Our target is the bacterial large ribosomal subunit protein uL10.

Here is the target sequence: MSKLVKQMQMEALRRTFTGVQDLILLNIQRLDARTTTQVRLDLRKKNIRLHMVKNTLASRVFKELGLEVPERCWQGPTIVAWGSTGIAQLAREIENWAERIRSEKPQVVFEPKVAIVEKRSVSFEEAKRFPTREEALGRVVGMILAAASNLVAQLQAPASRLAGQIKARAETHPPSSPA

And here is the minibinder we start from: SSEEMRAQLRSMLRELAALRRDPDASDEERDRQARRIIDFLERHGPPDSGMSFIAFARQAEALVEEELQ

Every structure is a computer model, and it is calculation, not experiment, that tells us whether a mutation strengthens binding, weakens it or leaves it alone.

We begin with S2R, G45A and F53Y. In the starting binder, our first template, Ser2 has no lasting contact with the target, the loop residue Gly45 grazes target Arg133, and Phe53 in helix 3 lies against Arg133, Ala136 and Leu137.

The result is a predicted gain, and this candidate becomes the template. The binder repositions, and its Tyr53 hydrogen-bonds to the backbone of target Pro131 while touching Thr132, Arg133 and Ala136. Binder Ala45 makes a backbone hydrogen bond to Arg133 and, along with Phe56, meets Leu137. Arg2 stays clear of the target. The new hydrogen bonds may help, but this comparison cannot divide the credit.

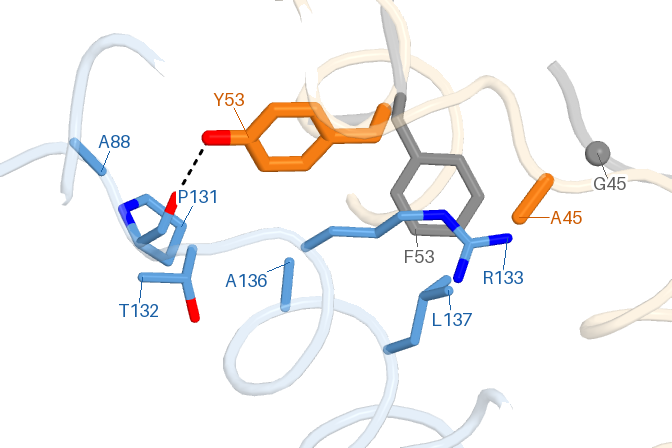
F53Y and G45A near target Pro131, Arg133 and Leu137, with the old binder laid onto the new pose, old side chains in gray, new ones in orange and target residues in blue. The close-ups each come from a single predicted structure, whose polar contacts are dashed; some don't hold up in repeat predictions, and the text doesn't count them.

Next come I54T and F56W, both in helix 3. Binder Ile54 rests on target Phe130 and Pro131, and Phe56 on Leu137.

The candidate scores far below the template, and no reliable complex emerges. Threonine may offer too little hydrophobic surface, or tryptophan too much bulk, but we have no contacts to check either idea against.

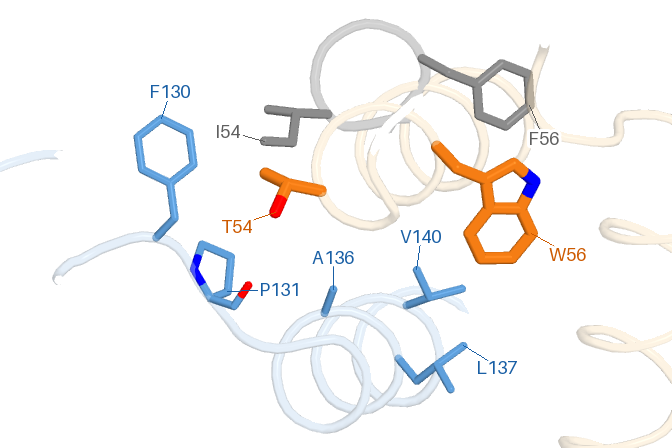
I54T and F56W, with target Phe130, Pro131, Ala136, Leu137 and Val140.

Now take Y53K alone. The binder's tyrosine bonds to the backbone of target Pro131 and lies along Thr132, Arg133 and Ala136.

This is predicted to be very harmful. Lysine still reaches Arg133 and Ala136, but the Pro131 bond is gone. As the binder moves, its Ser49 finds target Glu118, while its Ala45 and Pro46 lose their backbone bonds to Arg133, and its Gly50 loses one to Asp22. A flexible, positive chain is probably a poor substitute for a ring beside an arginine.

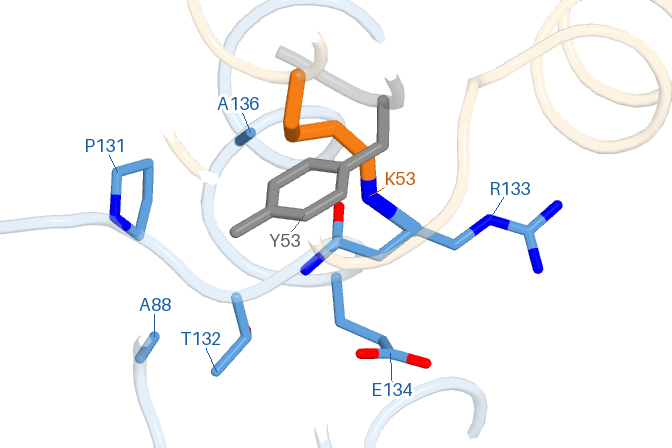
Y53K, with target Pro131, Thr132, Arg133 and Ala136.

The following candidate pairs E42D with A45R. Binder Glu42, in helix 2, only brushes target Arg133, while Ala45 bonds to that arginine through its backbone and touches Leu137.

We get a large predicted loss. Asp42 makes no lasting contact, and Arg45 keeps Leu137 but gives up the hydrogen bond. In the altered arrangement, binder Tyr53 also leaves target Ala136. Shortening an acid and adding a positive charge near Arg133 could each be unfavorable.

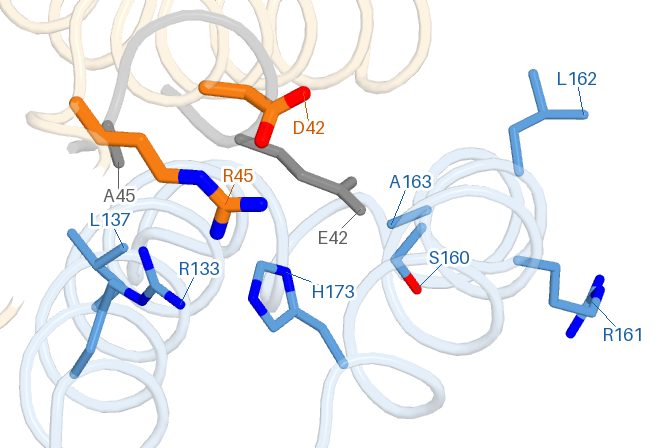
A45R and E42D, with target residues including Arg133, Leu137 and Arg161.

Consider I38Y, M51I and I54A together. Binder Ile38, in helix 2, sits against target Val141, Ile144 and Leu145. Met51, in the loop, touches Val117 and Phe130 and makes a backbone bond to Glu118, and Ile54 covers Phe130 and Pro131.

The score falls far below the template's, with no dependable placement of the binder. Crowding at position 38 or lost packing at 54 could be responsible, though nothing here separates the mutations.

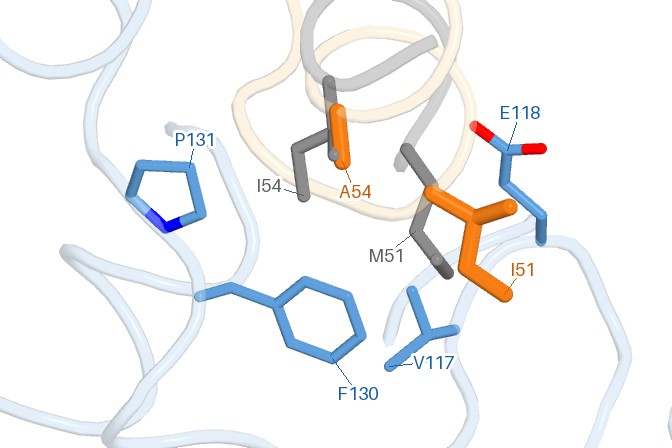
M51I and I54A, with target Val117, Glu118, Phe130 and Pro131.

We turn to R20H and F56M. Binder Arg20, in helix 1, leans on target Ala147 and hydrogen-bonds to its backbone, while Phe56 touches Leu137.

Together they are predicted to do great harm. The binder settles differently, with His20 against target Ala148 and Leu151 and Met56 away from the interface. Histidine may be too short to make arginine's bond, though the lost Leu137 contact is also a suspect.

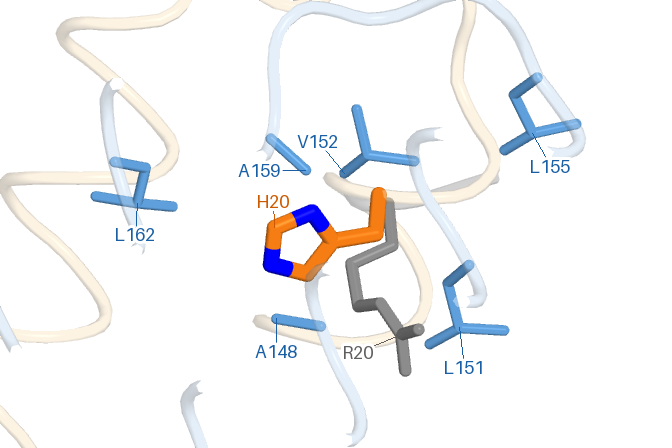
R20H near target Ala148 and Leu151, with the old binder laid onto the new pose.

With L13F, E42Y and A57Q, we alter each of the binder's helices. Leu13 has a glancing contact with target Ile144, Glu42 has one with Arg133, and Ala57 sits on Ala136.

This candidate scores below the template. All the larger residues find partners: Phe13 meets Ile144, Tyr42 touches Leu137 and makes a backbone bond to Arg133, and Gln57 spans Ala136 and Val140. But the binder moves, and although its Ser49 gains a bond to target Glu118, its Ile37 leaves Ile144 and the backbone bonds from Ala45 and Gly50 disappear. The added bulk seems to come at the expense of the existing fit.

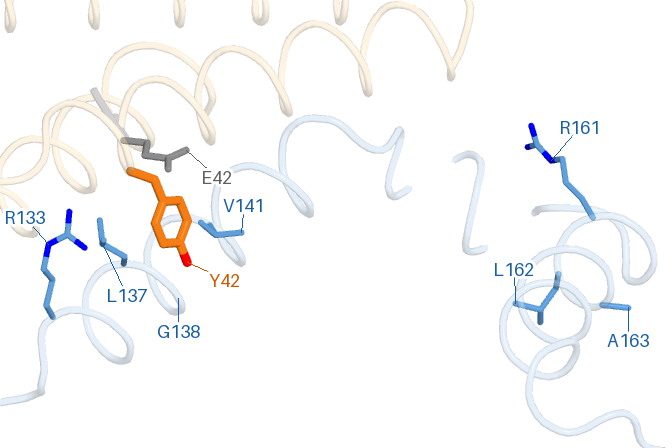
E42Y, with target residues including Arg133, Leu137 and Val141.

What about A60Y by itself? This binder alanine, in helix 3, faces target Val140.

The predicted loss is large. Tyrosine touches the same valine and gains no other partner, while the binder is displaced and its Ala45 loses the bond to target Arg133. There is probably too little room here for a ring.

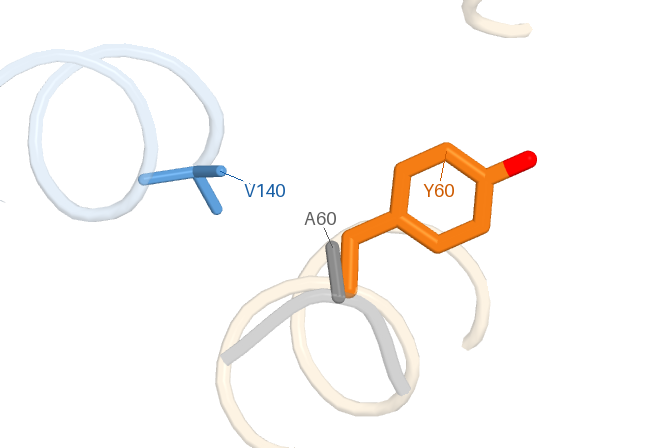
A60Y, with target Val140.

Our next mutations are R20A and Y53E. Both original side chains hydrogen-bond to the target's backbone, binder Arg20 at Ala147 and Tyr53 at Pro131.

The pair is predicted to be severely harmful, and the model cannot place the binder with confidence. Neither replacement can donate the original side-chain bond, so two widely separated anchors may be going at once.

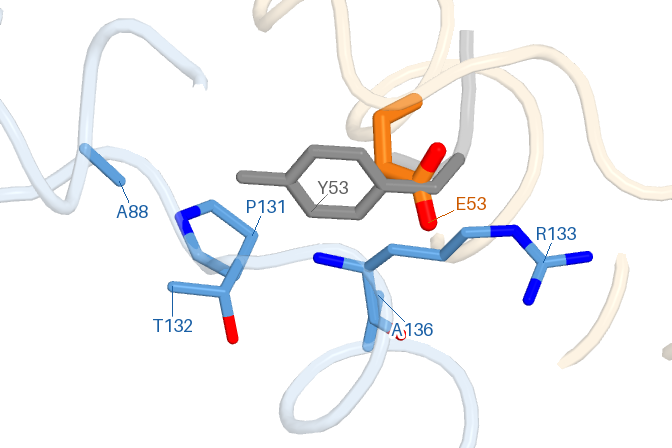
Y53E, with target Pro131, Thr132, Arg133 and Ala136.

Here is F56M on its own, replacing the binder ring that lies against target Leu137.

It is predicted to be harmless, scoring about level with the template, which we keep. Methionine only skims Leu137, and binder Ser52 loses a hydrogen bond to target Glu118. So the ring appears dispensable, and the earlier loss with R20H and F56M more likely comes from R20H.

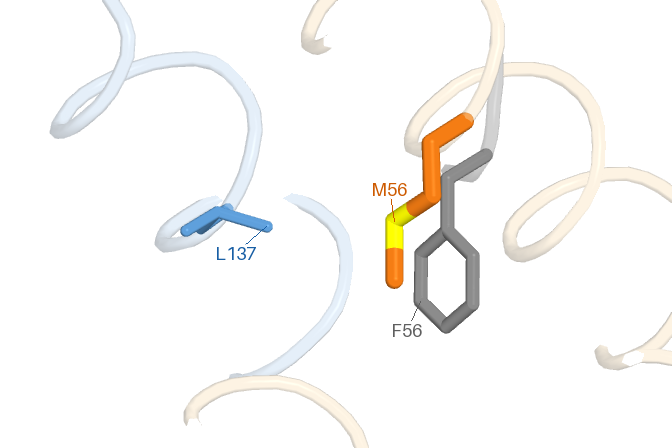
F56M, with target Leu137.

Then we have E28L and P47T. Binder Glu28, in helix 2, makes no regular contact with the target, and Pro47, in the loop, just grazes Arg133.

The prediction is essentially unchanged, and the template stays. Leu28 remains out of contact, and Thr47 is as peripheral as the proline. Binder Ser52 loses its bonds to target Glu118, which suggests that they count for little here.

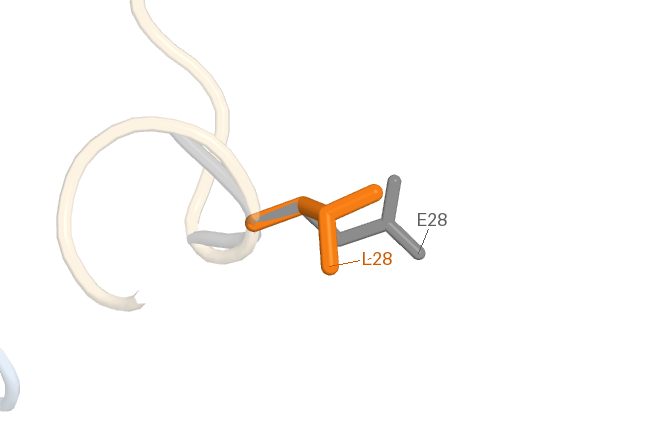
E28L, with the old binder laid onto the new pose and no target residue near enough to draw.

Y53F restores the binder's original phenylalanine. It removes only the hydroxyl from the tyrosine that bonds to the backbone of target Pro131.

We see a predicted loss. The ring returns to Arg133, Ala136 and Leu137, and the binder shifts. Its Ala45 and Gly50 lose their backbone bonds, and its Phe56 leaves Leu137. This isolates one of our opening mutations: tyrosine is favored, probably because its hydroxyl holds the ring in a position that also suits the neighboring loop.

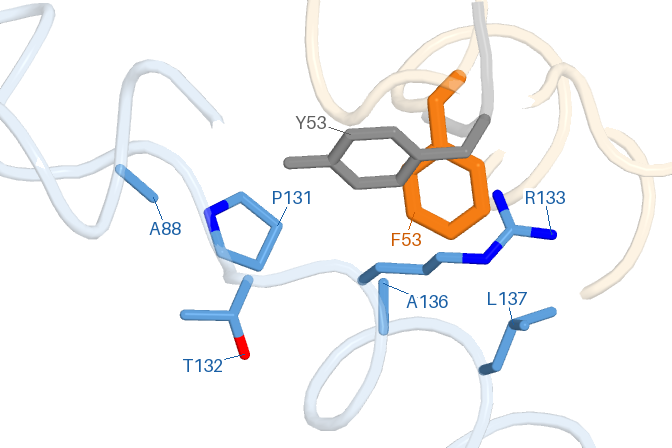
Y53F, with target Pro131, Thr132, Arg133, Ala136 and Leu137.

Now we combine I38T with A60V. Binder Ile38 contacts target Val141, Ile144 and Leu145, and Ala60 contacts Val140.

The combination is predicted to be helpful, and we adopt it as the template. Thr38 and Val60 keep the same partners. Elsewhere, binder Ser52 loses a bond to target Glu118, Glu65 leaves Met143, and Leu68 leaves Ala147, so the contacts do not explain the gain. Valine may fill a space too small for tyrosine, but we cannot credit either mutation alone.

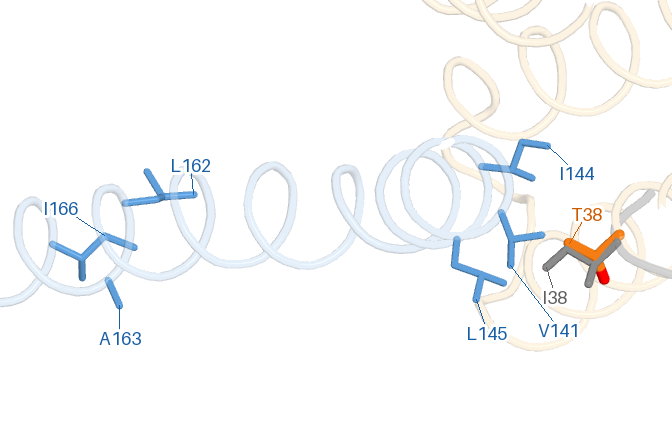
I38T, with target residues including Val141, Ile144 and Leu145.

On this template we try M51I. The binder's methionine touches target Val117, Glu118 and Phe130, and its backbone bonds to Glu118.

The candidate scores above the template and takes its place. Isoleucine keeps Val117, Phe130 and the backbone bond, with no new partner. Perhaps a stiffer, branched side chain steadies the loop. The earlier loss involving M51I therefore more likely reflects I38Y, I54A or both, although the template was different then.

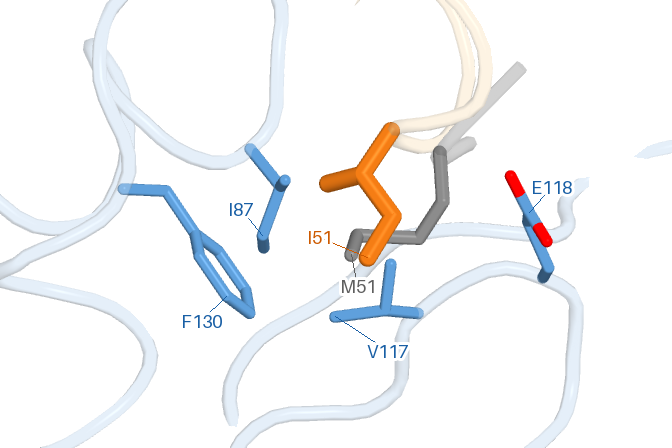
M51I, with target Ile87, Val117, Glu118 and Phe130.

We move on to R30L, S52D and A57P. Binder Arg30, in helix 2, touches target Ala148 and bonds to its backbone. In helix 3, Ser52 makes a backbone bond to Glu118, and Ala57 rests on Ala136.

A steep predicted loss follows, without a trustworthy model of the complex. Any of the three could contribute: leucine cannot make arginine's bond, aspartate brings negative charge toward Glu118, and proline tends to disrupt a helix.

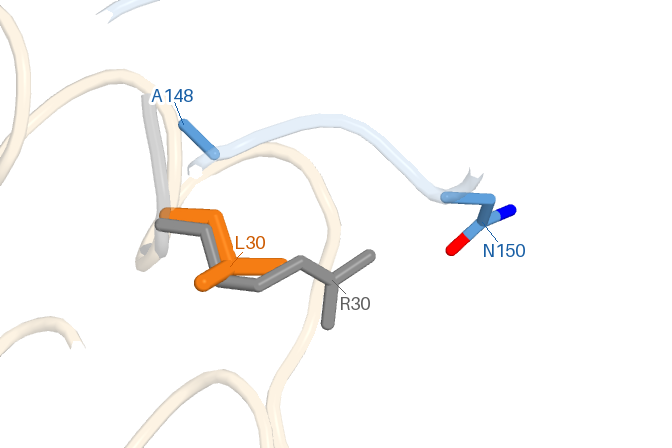
R30L near target Ala148 and Asn150, with the variant laid onto the earlier design's pose.

Another candidate carries D48E, F56E and E65R. Binder Asp48, in the loop, bonds to the backbone of target Gly86 and touches Arg133. Phe56 lies on Leu137, and Glu65 brushes Met143.

It scores far below the template. Glu48 touches Gly86 and Arg133 without the hydrogen bond, Glu56 is out of contact, and Arg65 reaches Met143 but comes close to the positive target Arg139. The binder moves, bringing its Tyr53 against Pro131 and Glu61 against Arg139, and taking Ala45 off Leu137. Repulsion, the missing bond and a charge beside a hydrophobic patch are all plausible costs.

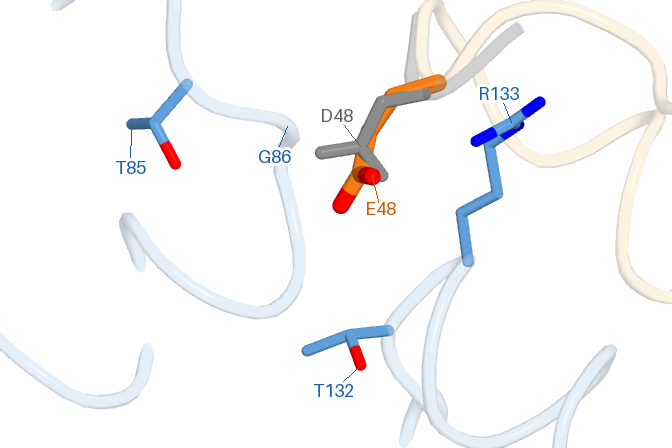
D48E, with target Thr85, Gly86, Thr132 and Arg133.

Let us look at R30Y, D31E and A34D, all in helix 2. Binder Arg30 bonds to the backbone of target Ala148, Asp31 grazes that alanine, and Ala34 lightly touches Ile144, Leu145 and Ala148.

These mutations are predicted to be strongly harmful. None of the new residues holds a contact. Binder Ser52 regains a bond to target Glu118, but Arg20, Ile37 and Thr38 lose their packing against Ala147, Ile144 and Val141, respectively. Removing the arginine's bond and placing an acid against a nonpolar surface may both loosen this side of the interface.

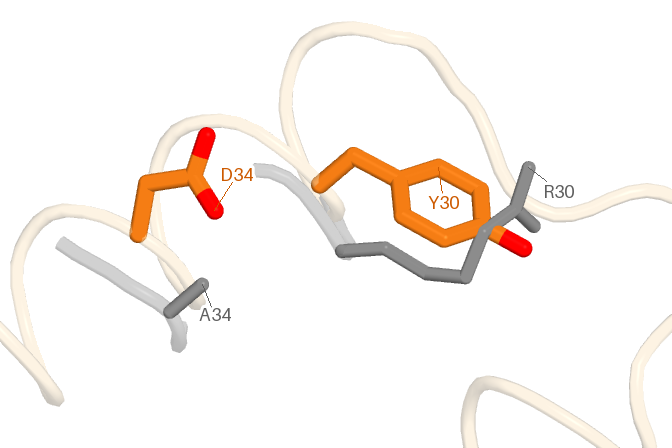
R30Y and A34D, with the old binder laid onto the new pose and no target residue near enough to draw.

The best design overall is thus the template carrying S2R, I38T, G45A, M51I, F53Y and A60V. It scores far above the starting binder, and its interface is predicted with confidence.

Its sequence is: SREEMRAQLRSMLRELAALRRDPDASDEERDRQARRITDFLERHAPPDSGISYIAFARQVEALVEEELQ

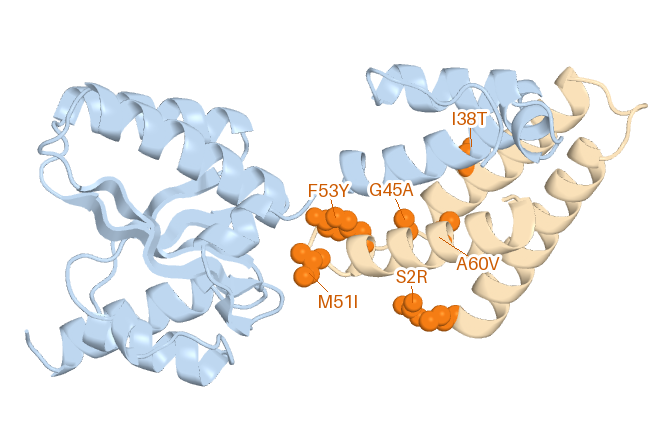
The whole final complex, with the target in pale blue, the binder in pale orange and side chains that differ from the start as orange spheres.

So what does this target want? The predictions favor close, modestly sized packing along its helical surface from Ala136 to Ala148. The binder supplies this with Leu16, Ile37, Thr38, Ala45, Ala57, Val60, Val64 and Leu68. Binder position 56, over target Leu137, accepts phenylalanine or methionine. On the target's Val117, Phe130 and Pro131 patch, the models favor isoleucine at binder position 51, and both candidates that shrink Ile54 fare badly, though with other mutations present.

Around that packing, the predictions favor hydrogen bonds to the target's backbone. The clearest case is binder Tyr53 reaching Pro131, where phenylalanine scores lower and lysine far lower. Binder Arg20, Arg30 and Asp48 bond to Ala147, Ala148 and Gly86, and look worth keeping, though none is changed alone. The binder's own backbone, from Pro46 to Ser52, engages target Arg133, Asp22 and Glu118, and its Glu42 and Glu61 form salt bridges with Arg133 and Arg139.

The predictions argue against a large ring at binder position 60 and a lysine at 53. More tentatively, because the evidence comes from combined mutations, they disfavor bulk at 38, positive charge near the target's arginines, acids against its hydrophobic surface and proline within helix 3.